Swapping residues in a minibinder against a STAS/SEC14 domain protein

The target is a STAS/SEC14 domain-containing protein from a Desulfobacteraceae bacterium.

Target sequence: MPILFTVNKDKGYFIARYVGTITEEDVLRENALFLSSGEWHPGLNALIDLREADLSAAQNSVIKRVAQYFETVLRANHANSVKTAIYAPADFPYAIARIYEVMTEQSPQTVQVYREISEAKTWLEDHLESPE

Starting binder sequence: MESLKELKEEFVKELVKVLLNYDIETEEDFKKRKRKLREIYEKFKKKFEEFGVEVRLRIVAKPNPDGSYEVYFVIEFKKLKKKKQ

Co-folded model of the target and the binder:
């Protein structure tokens, strides 16, 4: 599986770890399965872990489609405020994550991109939106 | 015999195939796509009912400035309120 999902119920977020070469079909299929699995609910925040992801095939159109897909699911489930932390230690995945952040500015999610996973987890576990 | 997990995976695979070719949509293309999604939904709905599961499919169309549409779906699986024995 190119995307490994783990739900951390105690901390109120799920982790999606992207591994290997990532295609548009993989992202759409795996996210559709997770978001309908009964393990997801609209109150969960998200940690996207790109440390082992090969995003060399990513295009702006694919990133837009993925962003719009998650927004559609959030709105259909009446999500009001969702934090999405993207852990991207390498430069190219970081750039892709920043494009995603821009494409989601009008969605019911707040996206922050981190090069250090501990900072991402700290932000997700903070109920106050004071930190930048 | 096909498991519930395998049935869900096949259902989603069929729906995603419909999505992958829809960068630009006219009203006629949307009608054709809606028909394909309805056919997939009805085929799988009966199979899910045999597992005691209700499936719901919501289709969301988002217009683009150039007059095309992006089409998305939201899937929900629920246990049937009365289990068939």
């Amino acid at each position: 599986m190119p995307i490994l999902f783990t739900v951390n119920k105690d901390k109120g977020y799920f982790i999606a770890r992207y591994v290997g070469t990532i295609t548009e079909e993989d992202v759409l299929r795996e996210n559709a399965l997770f978001l309908s699995s009964g393990e997801w609910h609209p109150g969960l925040n998200a940690l996207i872990d790109l440390r082992e992801a090969d995003l060399s095939a990513a295009q702006n159109s694919v990133i837009k489609r993925v962003a719009q897909y998650f927004e559609t699911v959030l709105r259909a489930n009446h999500a009001n405020s969702v934090k999405t932390a993207i852990y991207a230690p390498a430069d190219f995945p970081y750039a892709i994550a920043r494009i995603y952040e821009v494409m989601t500015e009008q969605s019911p999610q707040t996206v922050q991109v981190y090069r250090e996973i501990s900072e991402a987890k700290t932000w997700l576990e903070d109920h106050l939106e004071s930190p930048e | 015999m096909e498991s519930l997990k395998e049935l869900k995976e096949e259902f989603v695979k069929e729906l995603v195939k419909v999505l992958l070719n829809y960068d630009i949509e006219t009203e006629e293309d949307f009608k054709k796509r809606k028909r394909k999604l309805r056919e997939i939904y009805e085929k799988f709905k009966k199979k899910f009912e045999e597992f005691g599961v209700e499936v719901r499919l919501r289709i969301v169309a988002k217009p683009n400035p150039d007059g095309s549409y992006e089409v998305y779906f939201v899937i929900e699986f629920k246990k049937l309120k009365k289990k068939k024995q």

Every structure and binding outcome here is predicted by computation, not measured.

Step 1. What does E9D/I75R do to binding, compared with the starting binder, our first reference?

Prediction: It impairs it. In the reference, binder E9 rests against target L33 and binder I75 against target S36. One swap shortens a side chain and the other adds a long, charged one. Either could disturb this packing, but the variant has no reliable pose in which to check.

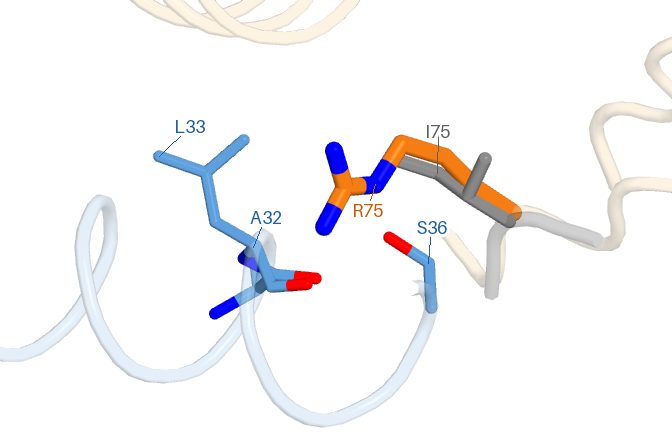
I75R overlaid on the reference pose near target A32, L33 and S36, with the old side chain gray, the new one orange and target residues blue. Here and below, any dashes link polar atoms that lie close in one sampled model; the discussion ignores those that don't recur across predictions.

Step 2. What consequence does K8L/D23E have for target engagement?

Prediction: Probably weaker engagement. Binder K8, in the first helix, only grazes target L33, and binder D23, in a loop, has no lasting contact. These sparse contacts do not explain why the variant cannot be placed with confidence.

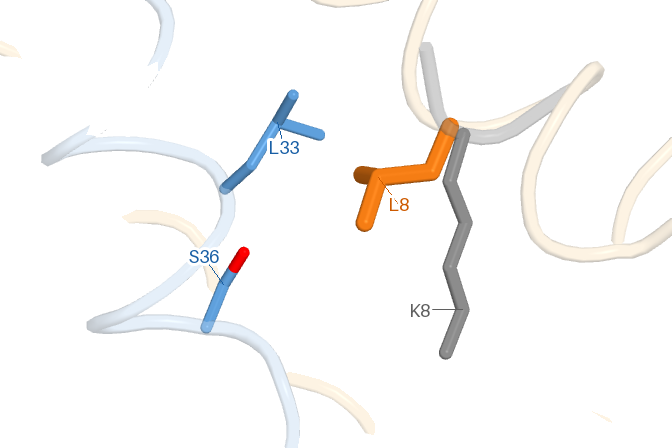
K8L overlaid on the reference pose near target L33 and S36.

Step 3. Is L20Q/R58F likely to bind more strongly than the reference, or more weakly?

Prediction: More weakly, with no dependable pose. Binder L20 lies against target E24 and E25, while binder R58, on the first strand, hydrogen-bonds to the backbone of target A76. Glutamine may suit the glutamates' carbon stems less well than leucine, and phenylalanine adds a bulky ring, but their effects cannot be separated.

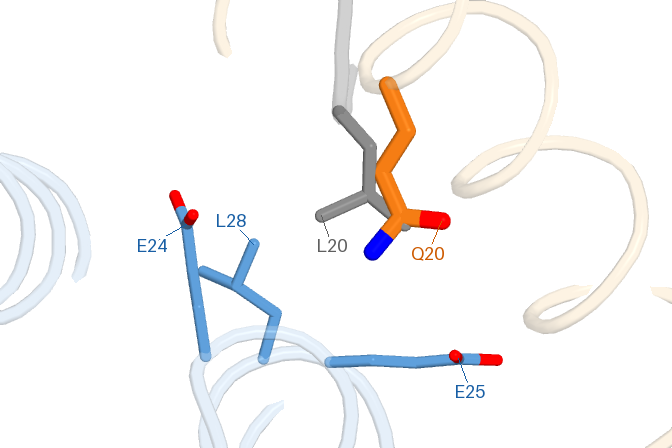
L20Q overlaid on the reference pose near target E24, E25 and L28.

Step 4. If we introduce L20H/V60M, should the binder improve?

Prediction: No, expect a decline. Histidine replaces the binder leucine beside target E24 and E25, and methionine lengthens binder V60, which meets target T72. The pose becomes uncertain, perhaps because one of these sites prefers its branched, nonpolar side chain.

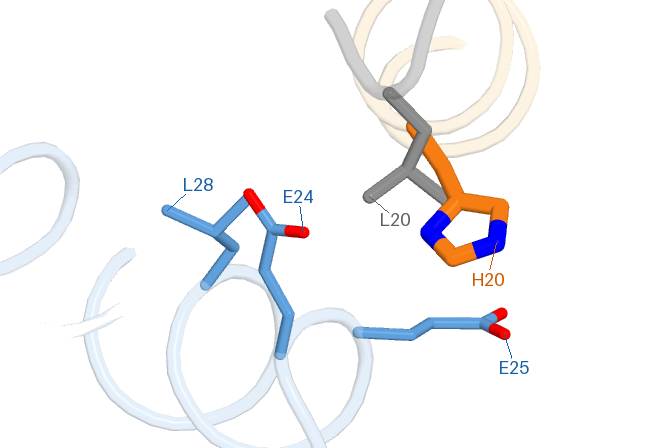
L20H overlaid on the reference pose near target E24, E25 and L28.

Step 5. How does E70A/Y72P affect binding?

Prediction: It has no appreciable effect, so the reference stays. On the second strand, binder E70 forms a salt bridge with target K64, and binder Y72 lies across target Q68, Y69 and T72. Afterwards the pose shifts, with P72 against target T72 and A70 just brushing it.

Binder K62 loses its hydrogen bond to target Q68, and binder V74 leaves target V73 and A76, while binder P65 gains contact with target R75. The new arrangement may offset the losses.

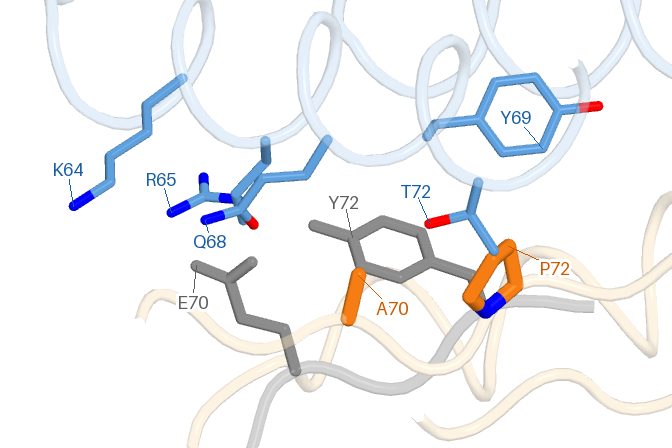
E70A/Y72P with target K64, R65, Q68, Y69 and T72.

Step 6. What should V60H/F77S mean for target engagement?

Prediction: Probably weaker engagement. Binder V60 contacts target T72, and binder F77 contacts target S36. Both become more polar, and serine is much smaller than phenylalanine. Lost nonpolar packing may be why no convincing pose emerges.

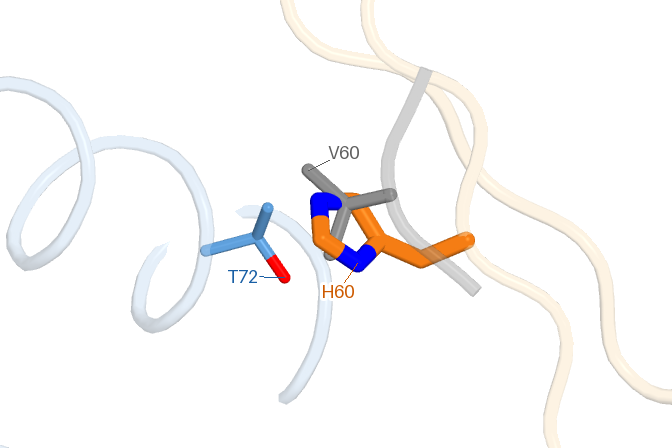
V60H with target T72.

Step 7. Which better describes R58E/E70I, a stronger predicted binder or a weaker one?

Prediction: A weaker one, without a settled pose. The swaps reverse the charge beside the backbone of target A76 and remove the salt bridge to target K64. Step 5 tolerates losing that bridge, so the incoming side chains may matter more.

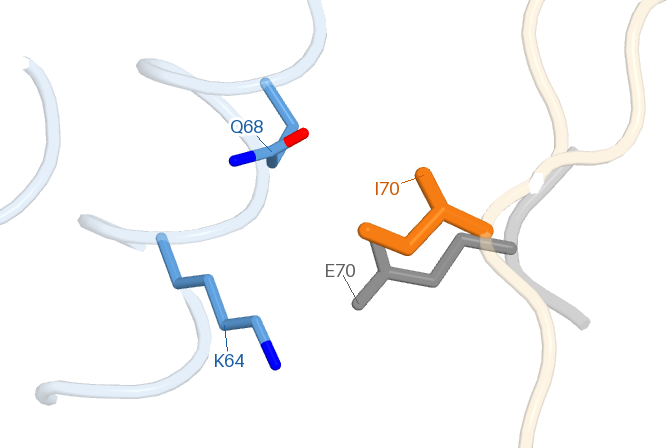
E70I overlaid on the reference pose near target K64 and Q68.

Step 8. Should we expect an improvement from Y72R/I75V?

Prediction: No, expect a decline. Arginine replaces the binder ring covering target Q68, Y69 and T72, and valine trims the side chain against target S36. No trustworthy pose results, possibly because of the added charge or the reduced packing.

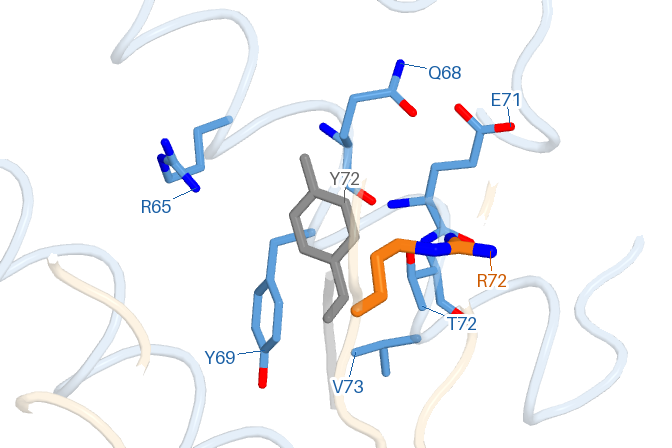
Y72R overlaid on the reference pose near target R65, Q68, Y69 and T72.

Step 9. What does L20Q/I75P do to binding?

Prediction: It impairs it, leaving the placement unresolved. Glutamine again replaces the binder leucine against target E24 and E25. Proline removes the isoleucine against target S36 and, lacking a backbone amide hydrogen, may also disturb the strand.

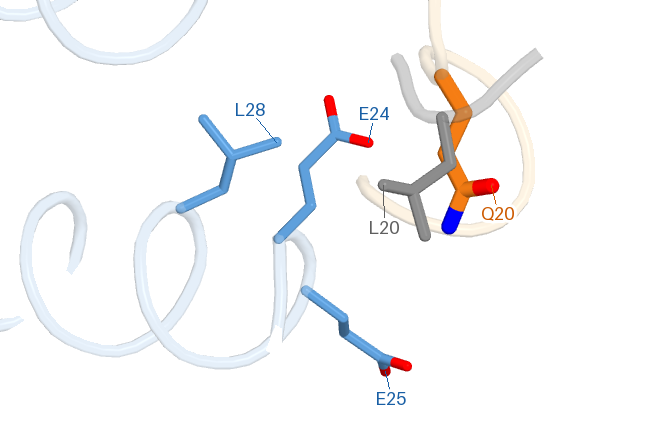
L20Q overlaid on the reference pose near target E24, E25 and L28.

Step 10. How is target engagement likely to respond to L19R/N64Q?

Prediction: It probably weakens. Binder L19 and N64 only skim target R65 and K64, respectively, and the variant has no reliable pose. An arginine near target R65 could be repelled, though such light contacts settle little.

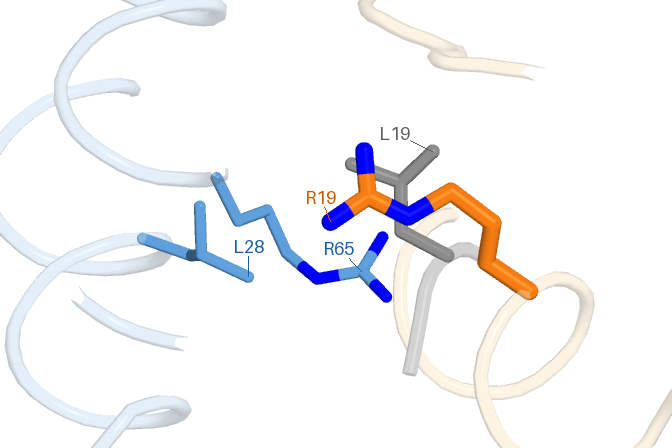
L19R overlaid on the reference pose near target L28 and R65.

Step 11. Should L19G/Y72I make a stronger binder or a weaker one?

Prediction: A weaker one, with an uncertain pose. Glycine removes a faint contact with target R65 and may loosen the binder's first helix. Isoleucine may also fit poorly where the binder's tyrosine meets target Q68, Y69 and T72.

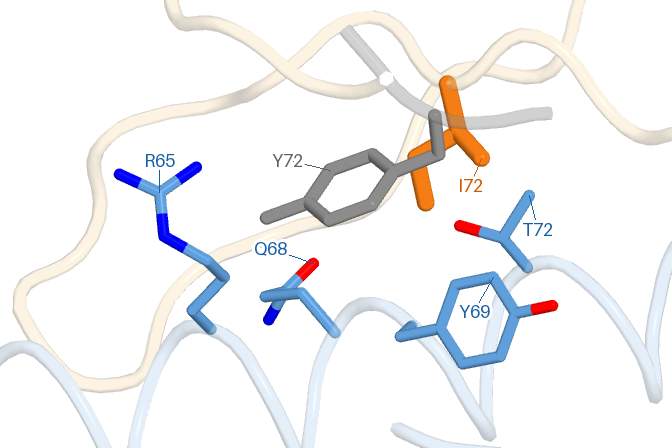
Y72I overlaid on the reference pose near target R65, Q68, Y69 and T72.

Step 12. If we introduce N64E/V74H, should the binder improve?

Prediction: No, expect a decline. Binder N64 hardly reaches target K64, whereas binder V74 nestles among target T72, V73 and A76. A larger, polar histidine may not suit that mostly nonpolar patch, but there is no dependable pose to confirm it.

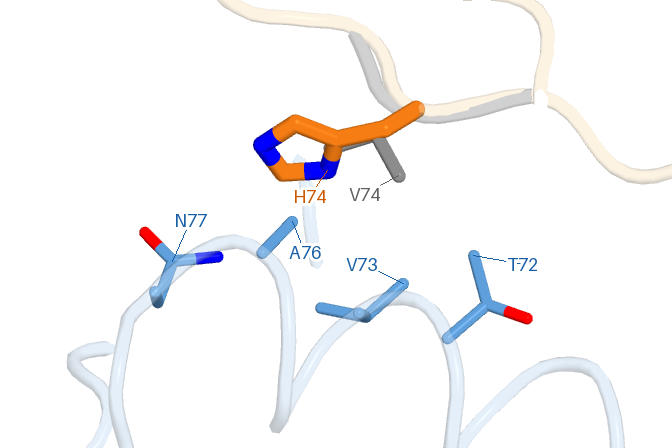
V74H with target T72, V73, A76 and N77.

Step 13. How does R58F/F77N affect binding?

Prediction: It impairs it, and no clear pose emerges. The binder gives up the arginine bonded to target A76 and the ring against target S36. As in step 6, a small polar residue at binder position 77 may cost packing, though neither step isolates it.

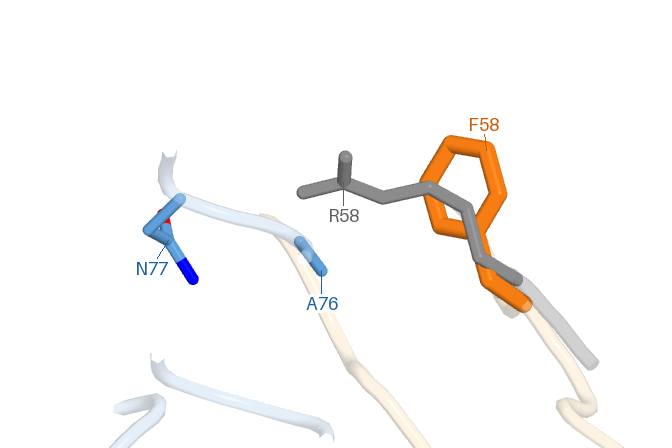
R58F overlaid on the reference pose near target A76 and N77.

Step 14. What consequence does E70A/F73P have for target engagement?

Prediction: Probably weaker engagement, with no convincing placement. The swaps remove the acid paired with target K64 and the ring resting on target A32. Since E70A is tolerated in step 5, suspicion falls on F73P, which could also distort the strand.

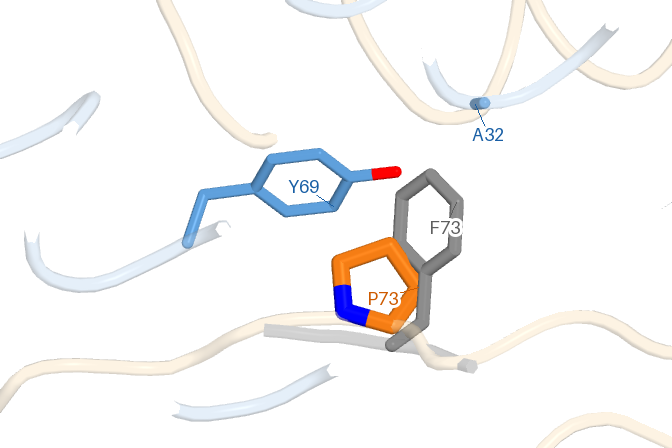
F73P with target A32 and Y69.

Step 15. Is R58Q/E70K expected to be a stronger binder or a weaker one?

Prediction: A weaker one. Glutamine replaces the arginine bonded to target A76, and lysine puts a positive charge where the binder's acid meets target K64. Repulsion between the lysines is plausible, although the variant's pose is too uncertain to show it.

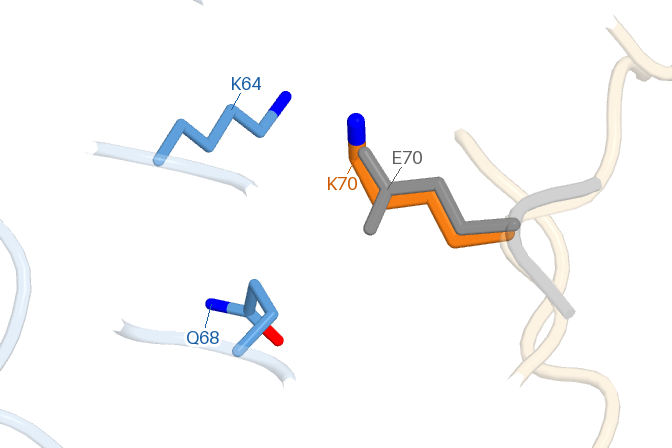
E70K overlaid on the reference pose near target K64 and Q68.

Step 16. Should we expect an improvement from K13D/R58Q?

Prediction: Yes, a large one, and both swaps enter the new reference. Binder K13, in the first helix, has no lasting target contact, but D13 lies against target R29 and forms a salt bridge with it. Binder Q58 only brushes target A76, without the old hydrogen bond.

Turning a like charge into an opposite one near target R29 is a plausible source of the gain, although K13D is not tested alone. The hydrogen bond from binder R58 appears dispensable here.

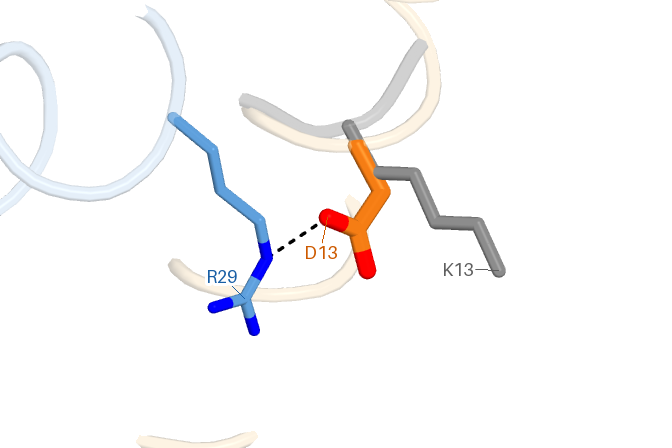
K13D with target R29.

Step 17. What does L19A/E70N do to binding?

Prediction: It improves it, and both swaps are carried forward. Binder position 19 has no steady contact before or after. Binder E70 only grazes target K64 in this reference, whereas N70 sits against target R65 and hydrogen-bonds to target Q68.

Binder Y22 gains a hydrogen bond to target E24 and contact with target R65. Binder Y72 gains a hydrogen bond to target Q68, while binder K62 loses its bonds to target Q68 and T72. A neutral amide, able to donate and accept hydrogen bonds, may suit this polar patch, though alanine could also contribute.

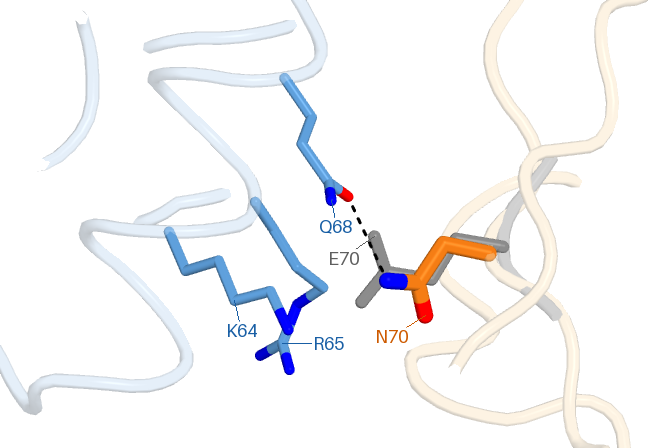
E70N with target K64, R65 and Q68.

Step 18. What should Y41H/K84Q mean for target engagement?

Prediction: Probably stronger engagement, and both swaps are kept. Neither binder position 41, in the second helix, nor 84, in a loop, holds a target contact before or after. Binder K62 gains packing against target Q68, but the contacts offer no direct explanation for the improvement.

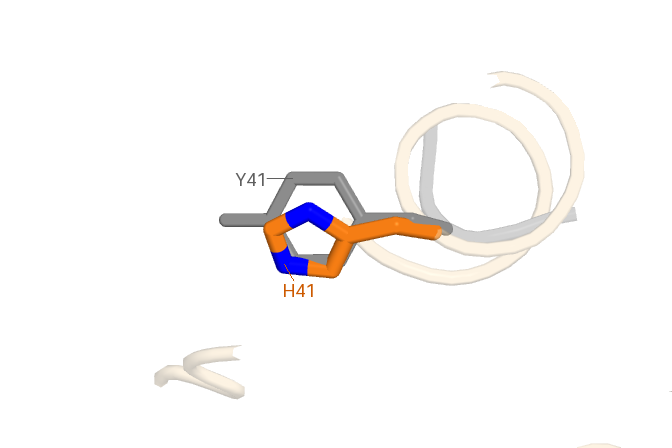
Y41H, with no target residue close enough to be drawn.

The best design overall carries K13D/L19A/Y41H/R58Q/E70N/K84Q. It is predicted to bind far better than the start, with a confidently modelled interface.

Final binder sequence: MESLKELKEEFVDELVKVALNYDIETEEDFKKRKRKLREIHEKFKKKFEEFGVEVRLQIVAKPNPDGSYNVYFVIEFKKLKKKQQ

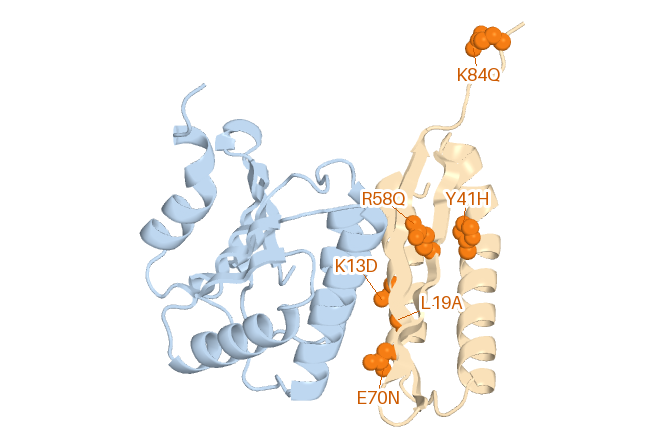
The final complex, with the target pale blue, the binder pale orange and side chains that differ from the start as orange spheres.

For this target, the predictions favor a binder helix with nonpolar V12, V16 and L20 along target E24, E25, L28, R29 and L33, and with binder E9 also against target L33. They favor aspartate over lysine at binder position 13, with a caution: in the final model it lies near the like-charged target E25, and its bridge to target R29 is absent.

On the binder's strands, they favor compact V60 and V74 against the patch formed by target T72, V73 and A76, and bulky nonpolar F73, I75 and F77 against target A32 and S36. Hydrogen-bonding side chains suit the polar region: binder Y22 pairs with target E24 and R65, binder N70 and Y72 with target Q68, and binder K62 with target T72, alongside its salt bridge to target E71.

The predictions lean against polar replacements at the nonpolar contacts, positive charge at binder positions 19 and 70, glycine at 19, and proline at 73 or 75. Because every swap comes paired with another, each of these preferences remains an inference.